The starting design is a 75-residue minibinder whose three helices lie against a largely hydrophobic, helical face of its target, a PAP2 family phosphatase from Bacteroidota.

Target sequence: MRLPVRSGIFSFLLLLSGTATMAQVNNWEYDLLRSIARHRSTAGNSFHKDLSKINGGLCLAVPATLFVTGLLNKDKNMKKNALYITESILVSSVVTWGMKEAVNRKRPAYNDPTFTAVLDLKNNSFPSGHTSEAFSMATAVSIAYPRWYVIAPAFAYASLAGYSRLYLGVHFPTDVLAGAMLGSGSAWLSYKINQWIRQEQKKKKRPALPE

Starting binder sequence: SLAEIFRAVMEKVIDNYYKKLMPKLDPKKRKILKEAYKAFKKLMEKGDDDDDDDDGFGDFTIDYMAFMKALIRIL

This is the structural model for those sequences.
Amino acid sequence: MRLPVRSGIFSFLLLLSGTATMAQVNNWEYDLLRSIARHRSTAGNSFHKDLSKINGGLCLAVPATLFVTGLLNKDKNMKKNALYITESILVSSVVTWGMKEAVNRKRPAYNDPTFTAVLDLKNNSFPSGHTSEAFSMATAVSIAYPRWYVIAPAFAYASLAGYSRLYLGVHFPTDVLAGAMLGSGSAWLSYKINQWIRQEQKKKKRPALPE
Amino acid sequence: SLAEIFRAVMEKVIDNYYKKLMPKLDPKKRKILKEAYKAFKKLMEKGDDDDDDDDGFGDFTIDYMAFMKALIRIL
Repeated sequence: MRLPVRSGIFSFLLLLSGTATMAQVNNWEYDLLRSIARHRSTAGNSFHKDLSKINGGLCLAVPATLFVTGLLNKDKNMKKNALYITESILVSSVVTWGMKEAVNRKRPAYNDPTFTAVLDLKNNSFPSGHTSEAFSMATAVSIAYPRWYVIAPAFAYASLAGYSRLYLGVHFPTDVLAGAMLGSGSAWLSYKINQWIRQEQKKKKRPALPE
Repeated sequence: SLAEIFRAVMEKVIDNYYKKLMPKLDPKKRKILKEAYKAFKKLMEKGDDDDDDDDGFGDFTIDYMAFMKALIRIL
């Protein structure tokens, strides 16, 4: 009876303190995550896990295929575009890695133990690396090949990749949004820097064109 | 699984390209292509694991940097 009396007083005081106890965290981010989690299925879990596993491979295969095809066909523009896409993903990955280490945000299931995620991931939630890479690739590919049949599927994939992280419960919506902005921004900035470098080289290059 | 099928297909595609490119390159570029191929295979293996975990994303970034370095050297 000693422990029940002390446990009862402790439990009662926790109830009086309201939502500050072992109760679930309530905010708009958890509202969204719980709404998505209520509609999870075994098939959905498997699909979104596989989609997340494909992400890194796709970020490799797209520029690798373009680069090798450019080499085989002696297409200088395709090789340049492959390098640009690779650069954009790398810039995004470096910045994302630095932010993950500096911020070290706990993931939803570890920040609120009442929330269940599909994967057991603990820390380095902010920003979402999968989302950053997917949006960097989508933006870079779209700038390199600005056709609707490239742009629409690229951003459809990137959006789905970001959503998969919310479905799996491993990232907050703000992790995904920040990843998307960082990834897209990295690709756009890389493009603008490359454009500026080309323009400055043209201004400084002496007239040595074929006479 | 979908991920396993994707990895198998992509590795076969890249293996075929690697085989086609190797005889077309001079010896210095062959060594660099071999480095890029190893980085590709390492990154494809990492694609089977979630690269967002505490230990994984830094390794992905380093391996991706090695991949890009190899591409620049071939160019």

All structures and outcomes described here are computed predictions, not experimental measurements.

Binder helix 1 runs from target F47 to L72, helix 2 rests on target L60, and helix 3 covers target L83, T86 and L90. An aspartate-rich binder loop reaches a polar pocket formed by target R107, H130, R165 and H171. Each candidate is compared with the parent sequence, the best design so far.

## Candidate 1

Together, Y17T, I62F and F67M are predicted to diminish binding sharply. In the parent sequence, binder Y17 contacts target V68 and L72, I62 meets target W97, and F67 covers target L60 and A64. The candidate has no reliable pose, so blaming the lost aromatic rings is only an inference.

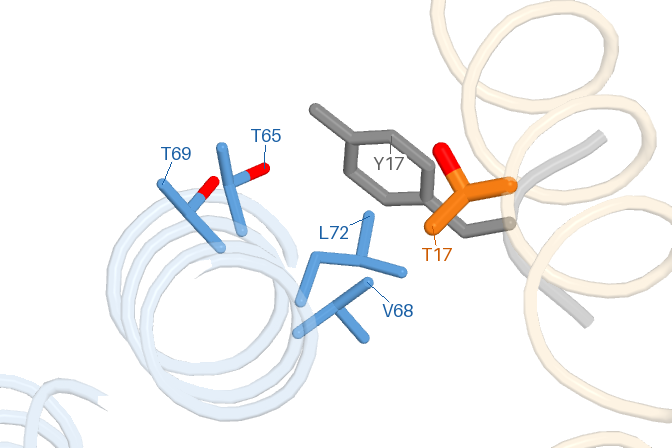
Y17T near target V68, T69 and L72, with the old side chain gray, the new one orange and target residues blue. Only one of the repeated predictions is pictured each time, with dashes for its possible hydrogen bonds; the discussion ignores those that don't recur across predictions.

## Candidate 2

G47W with M68I is less likely to bind, by the model. The loop tryptophan gains contact with target K53 and G57, but isoleucine 68 keeps only target T86, losing E87 and L90. Its shorter, branched side chain may lack the necessary reach.

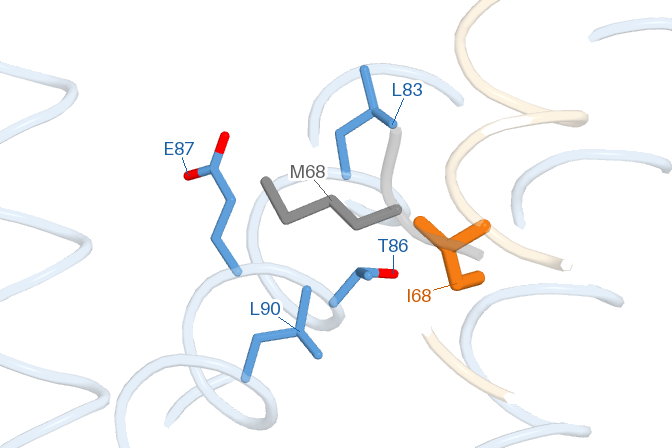
M68I beside target L83, T86, E87 and L90.

## Candidate 3

D52Q and I74M leave predicted binding about the same and are not kept. Glutamine 52 gives up a salt bridge to target R165 and hydrogen bonds to target H130 and H171, while methionine 74 loses target L71. The contacts do not explain why this costs so little.

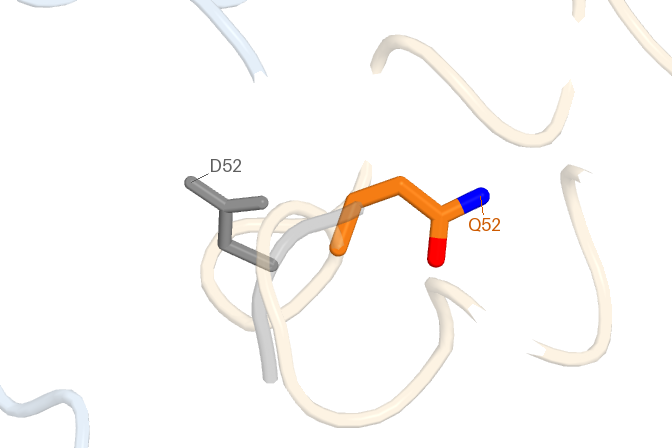
D52Q, with the old binder overlaid on the new pose.

## Candidate 4

D54E and Y64E are predicted to destabilize the complex severely. No dependable pose emerges. Binder D54 originally hydrogen-bonds to the backbone of target N123, while Y64 lies among target L60, I89 and L90 and bonds to the backbone of target C59. A charge in that oily setting is probably costly.

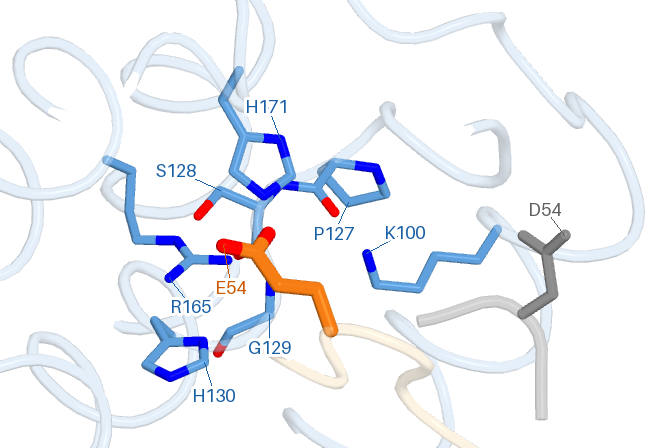
D54E overlaid on the earlier pose, near target K100, H130, R165 and H171.

## Candidate 5

M68F and L71M are predicted to boost binding. On helix 3, phenylalanine 68 retains target T86, E87 and L90 and adds L83. Flexible methionine 71 retains target F67 and L83 and adds A82 and T86. They appear to fill this surface more completely, although neither can be credited alone. Both enter the parent sequence.

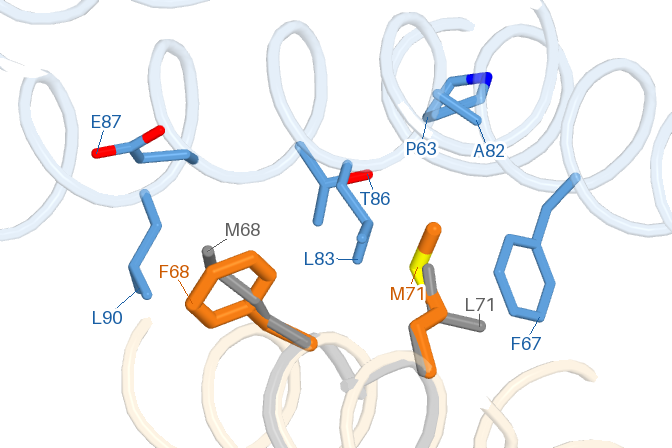
M68F and L71M against target F67, A82, L83, T86 and L90.

## Candidate 6

With D53Y and Y64Q, the model finds binding far less likely. In the current parent sequence, binder D53 occupies the polar pocket, forming salt bridges with target R107 and R165; tyrosine trades these for a hydrogen bond to target E133. Glutamine 64 loses most of the former ring's contacts. Both charge pairing and burial probably suffer.

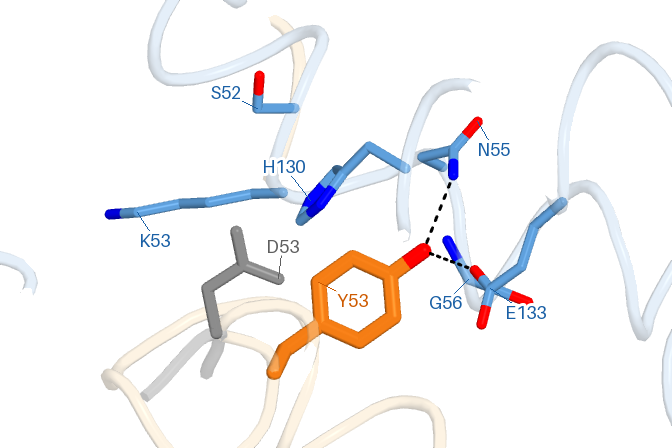
D53Y near target K53, H130 and E133, with the old binder overlaid on the new pose.

## Candidate 7

M65H and F68D are predicted to diminish binding greatly. Histidine 65 still touches target L90, but aspartate 68 no longer reaches target L83 or E87. Burying polar groups against leucine, with a carboxylate near target E87, is a plausible penalty.

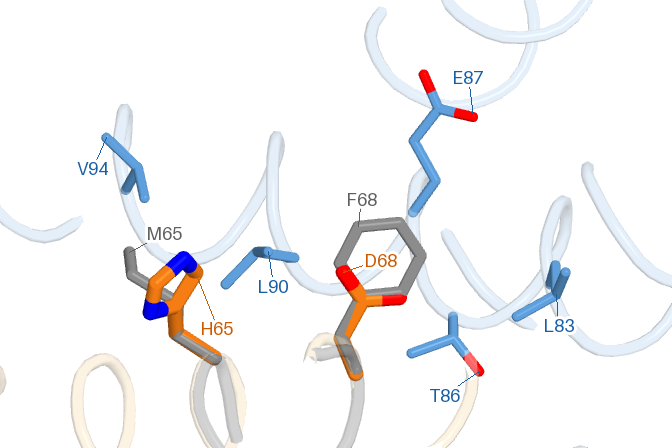
F68D and M65H beside target L83, T86, E87 and L90.

## Candidate 8

Combining F67Y, F68M and I74A is predicted to destabilize the complex markedly. Tyrosine 67 gains hydrogen bonds to the target backbone at L60 and A64, but methionine 68 loses target L83 and alanine 74 loses target L71. The new bonds apparently cannot offset thinner hydrophobic packing.

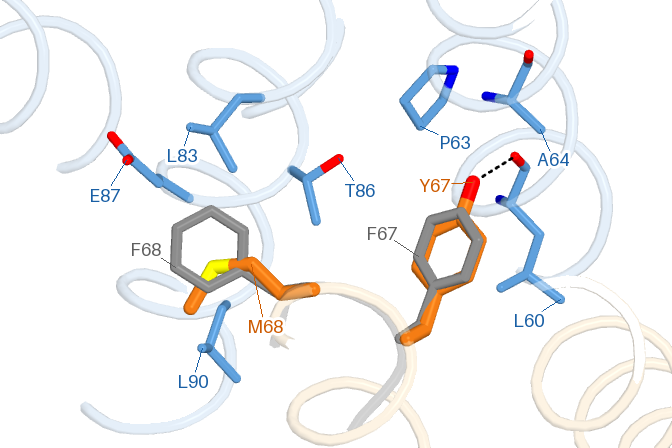
F68M and F67Y among target L60, A64, L83 and T86.

## Candidate 9

F57M with M71W is much less likely to bind, by the model. Methionine 57 loses the loop's contact with target G129 and E133. Tryptophan 71 keeps target F67 but exchanges A82, L83 and T86 for A64, suggesting that it is too bulky for the space methionine fills.

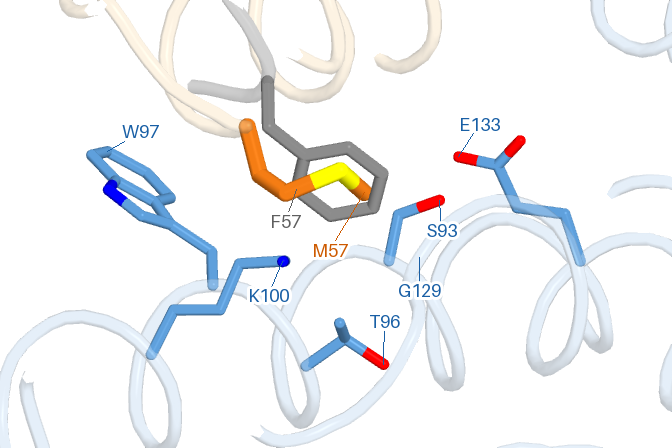
F57M near target W97, K100, G129 and E133.

## Candidate 10

L21P, D48S and F67G are predicted to diminish binding severely. The model cannot place this binder with confidence. In the parent sequence, D48 only grazes target K53, whereas binder L21 and F67 cover hydrophobic patches around target V68 and L60. Proline and glycine remove that bulk and may also weaken their helices.

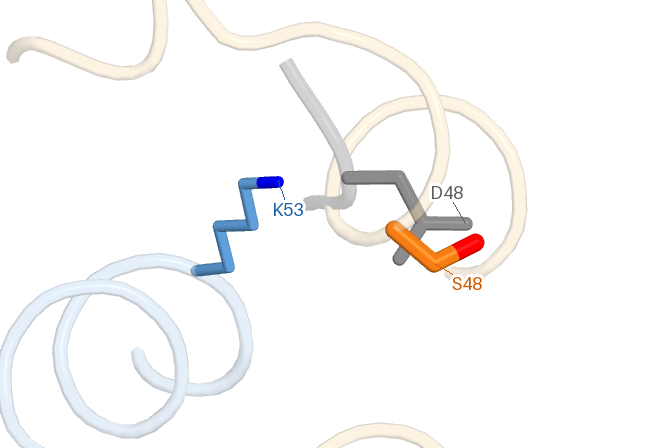
D48S beside target K53.

## Candidate 11

The mutations F6K, Y17F and F40Y make binding far less likely in the model. Binder F6 lies across target I54, G57 and L58, whereas lysine merely brushes I54. Position 17 loses target T65, position 40 loses target A64, and binder L2 also sheds contacts, suggesting that helix 1 loosens.

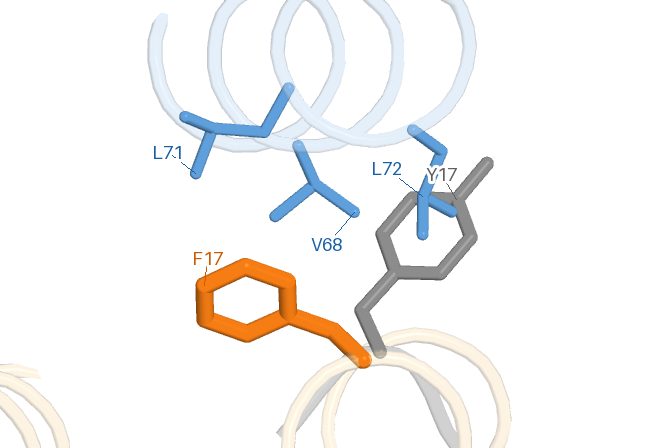
Y17F near target V68, L71 and L72, with the old binder overlaid on the new pose.

## Candidate 12

F6V, F40L and G58M are predicted to destabilize the complex. Valine 6 reaches only target I54, and leucine 40 loses target A64. Methionine 58 settles against target W97, but binder D53 loses its salt bridge to target R165. Valine may be too small to replace the ring.

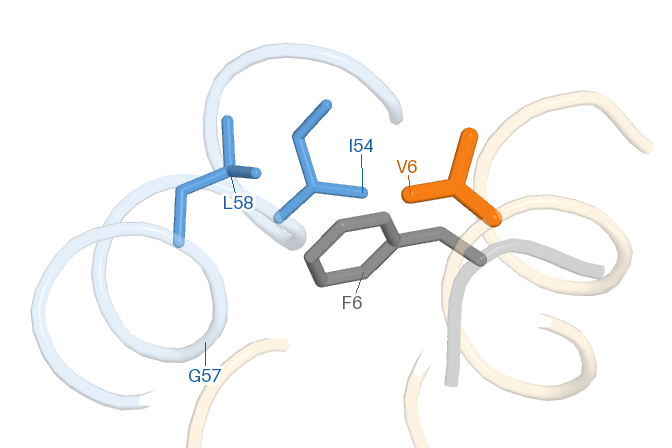
F6V facing target I54, G57 and L58.

## Candidate 13

S1N, F6K and M44S are predicted to diminish binding substantially. Position 1 remains marginal, while lysine 6 and serine 44 make no lasting contact. Uncovering the nonpolar stretch from target I54 to L60 is the likely cost.

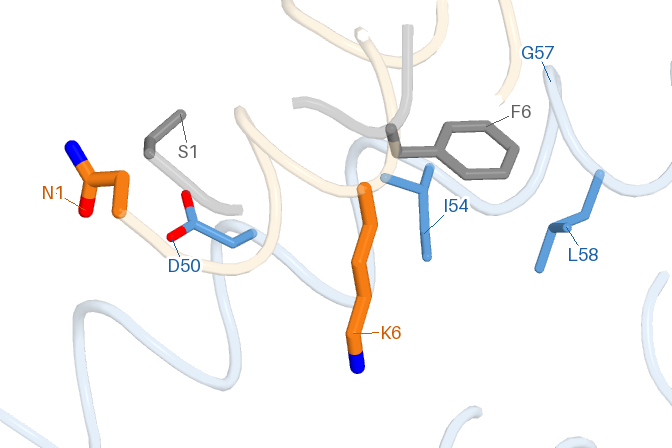
F6K and S1N near target D50, I54, G57 and L58.

## Candidate 14

F60K and I74L are predicted to stabilize the complex. Their own contacts do not explain this: lysine 60 leaves target G56 and E133, and leucine 74 keeps target F67 but loses L71. The benefit may come from a loop rearrangement, since binder D55 gains a salt bridge to target K100. Both mutations are carried forward.

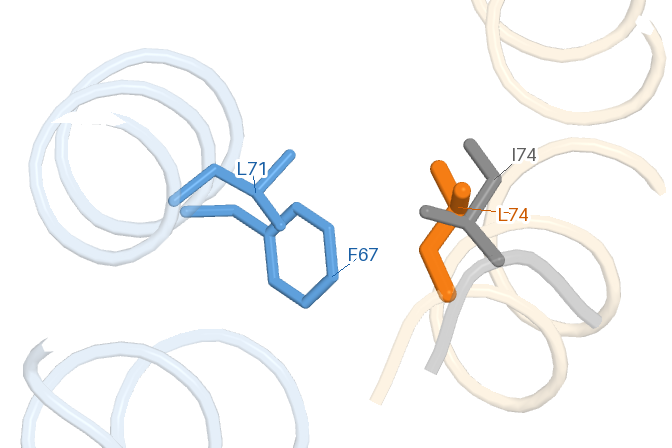
I74L beside target F67 and L71.

## Candidate 15

With R7Y, M10L and F40A, the design is more likely to bind, by the model. Arginine 7 has no stable partner, whereas tyrosine lies along target K53, I54 and G57 and hydrogen-bonds to the backbone there. Leucine 10 adds target G57, and alanine 40 keeps target L60 but loses A64. The tyrosine is a plausible contributor, though never tested alone. All three join the parent sequence.

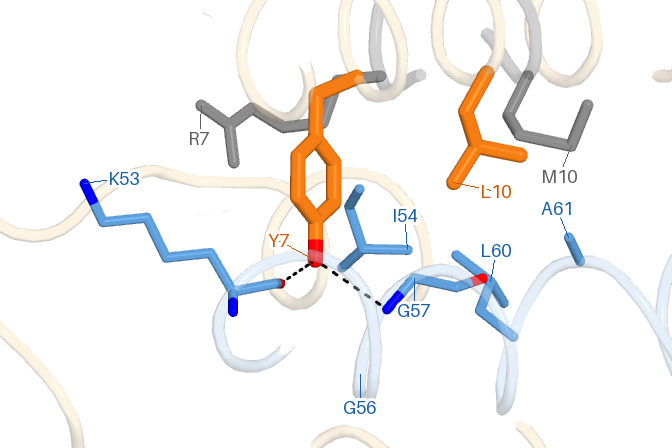
R7Y and M10L along target K53, I54, G57 and A61.

## Candidate 16

T61S and L74K are predicted to destabilize the complex strongly. Serine 61 loses only glancing contacts, but lysine 74 abandons target F67, an aromatic surface probably better suited to leucine. The binder loop also loses salt bridges to target R107 and R165.

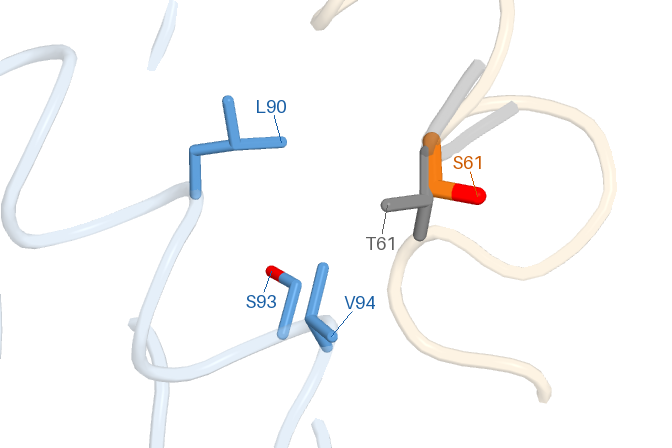
T61S near target L90, S93 and V94.

## Candidate 17

S1F and L75E, at the binder's ends, are predicted to diminish binding. Residue 1 gains a backbone hydrogen bond to target D50. Glutamate 75 leaves target K79 and sits against target F67 and L83, where its charge is probably unfavorable.

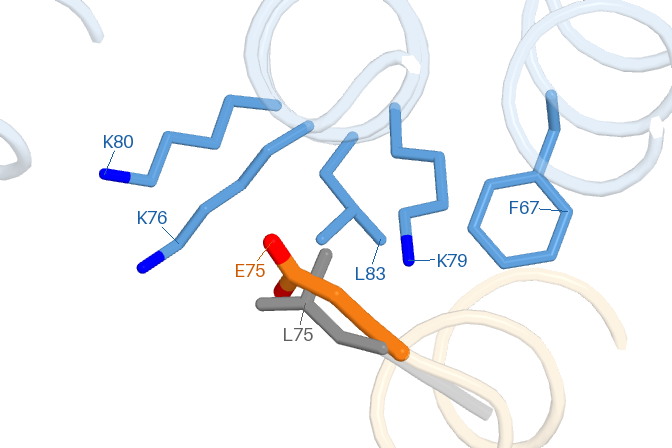
L75E among target F67, K79 and L83.

## Candidate 18

D54E and M65I leave predicted binding essentially unchanged, and the parent sequence stands. Position 54 stays peripheral, and isoleucine 65 preserves contact with target L90. This tolerance points to Y64E as the main liability in candidate 4, although the parent sequences differ.

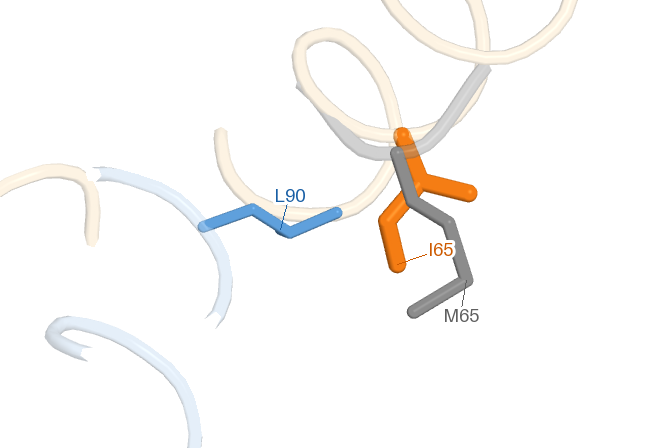
M65I against target L90.

## The resulting design

The best design is candidate 15: SLAEIFYAVLEKVIDNYYKKLMPKLDPKKRKILKEAYKAAKKLMEKGDDDDDDDDGFGDKTIDYMAFFKAMIRLL

It carries R7Y, M10L, F40A, F60K, M68F, L71M and I74L. By the model, it is far more likely to bind than the starting design, and its interface is confidently predicted.

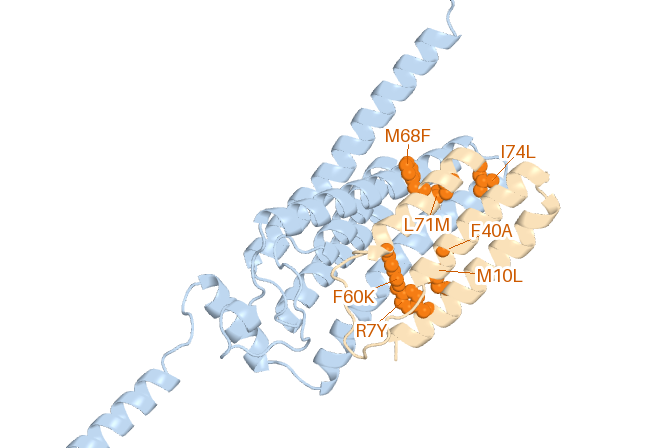
The final complex, with the target pale blue, the binder pale orange and mutated side chains as orange spheres.

The predictions favor broad hydrophobic coverage of this target's helices. On binder helix 1, that means aromatic residues at 6 and 7 over target I54 and G57, supported by binder L10, Y17 and L21. On helix 3, it means tyrosine at 64, phenylalanines at 67 and 68, flexible methionine at 71, and nonpolar side chains at 65, 74 and 75. Binder positions 40 and 60 need no ring.

The polar pocket around target R107 and R165 favors an acidic loop, although the aspartate that occupies it varies; in the final design it is chiefly binder D55. Since the mutations come in groups, individual effects remain inferences, but the predictions argue against charges at binder 6, 64, 68, 74 and 75, tryptophan at 71, and proline or glycine at helical contact positions.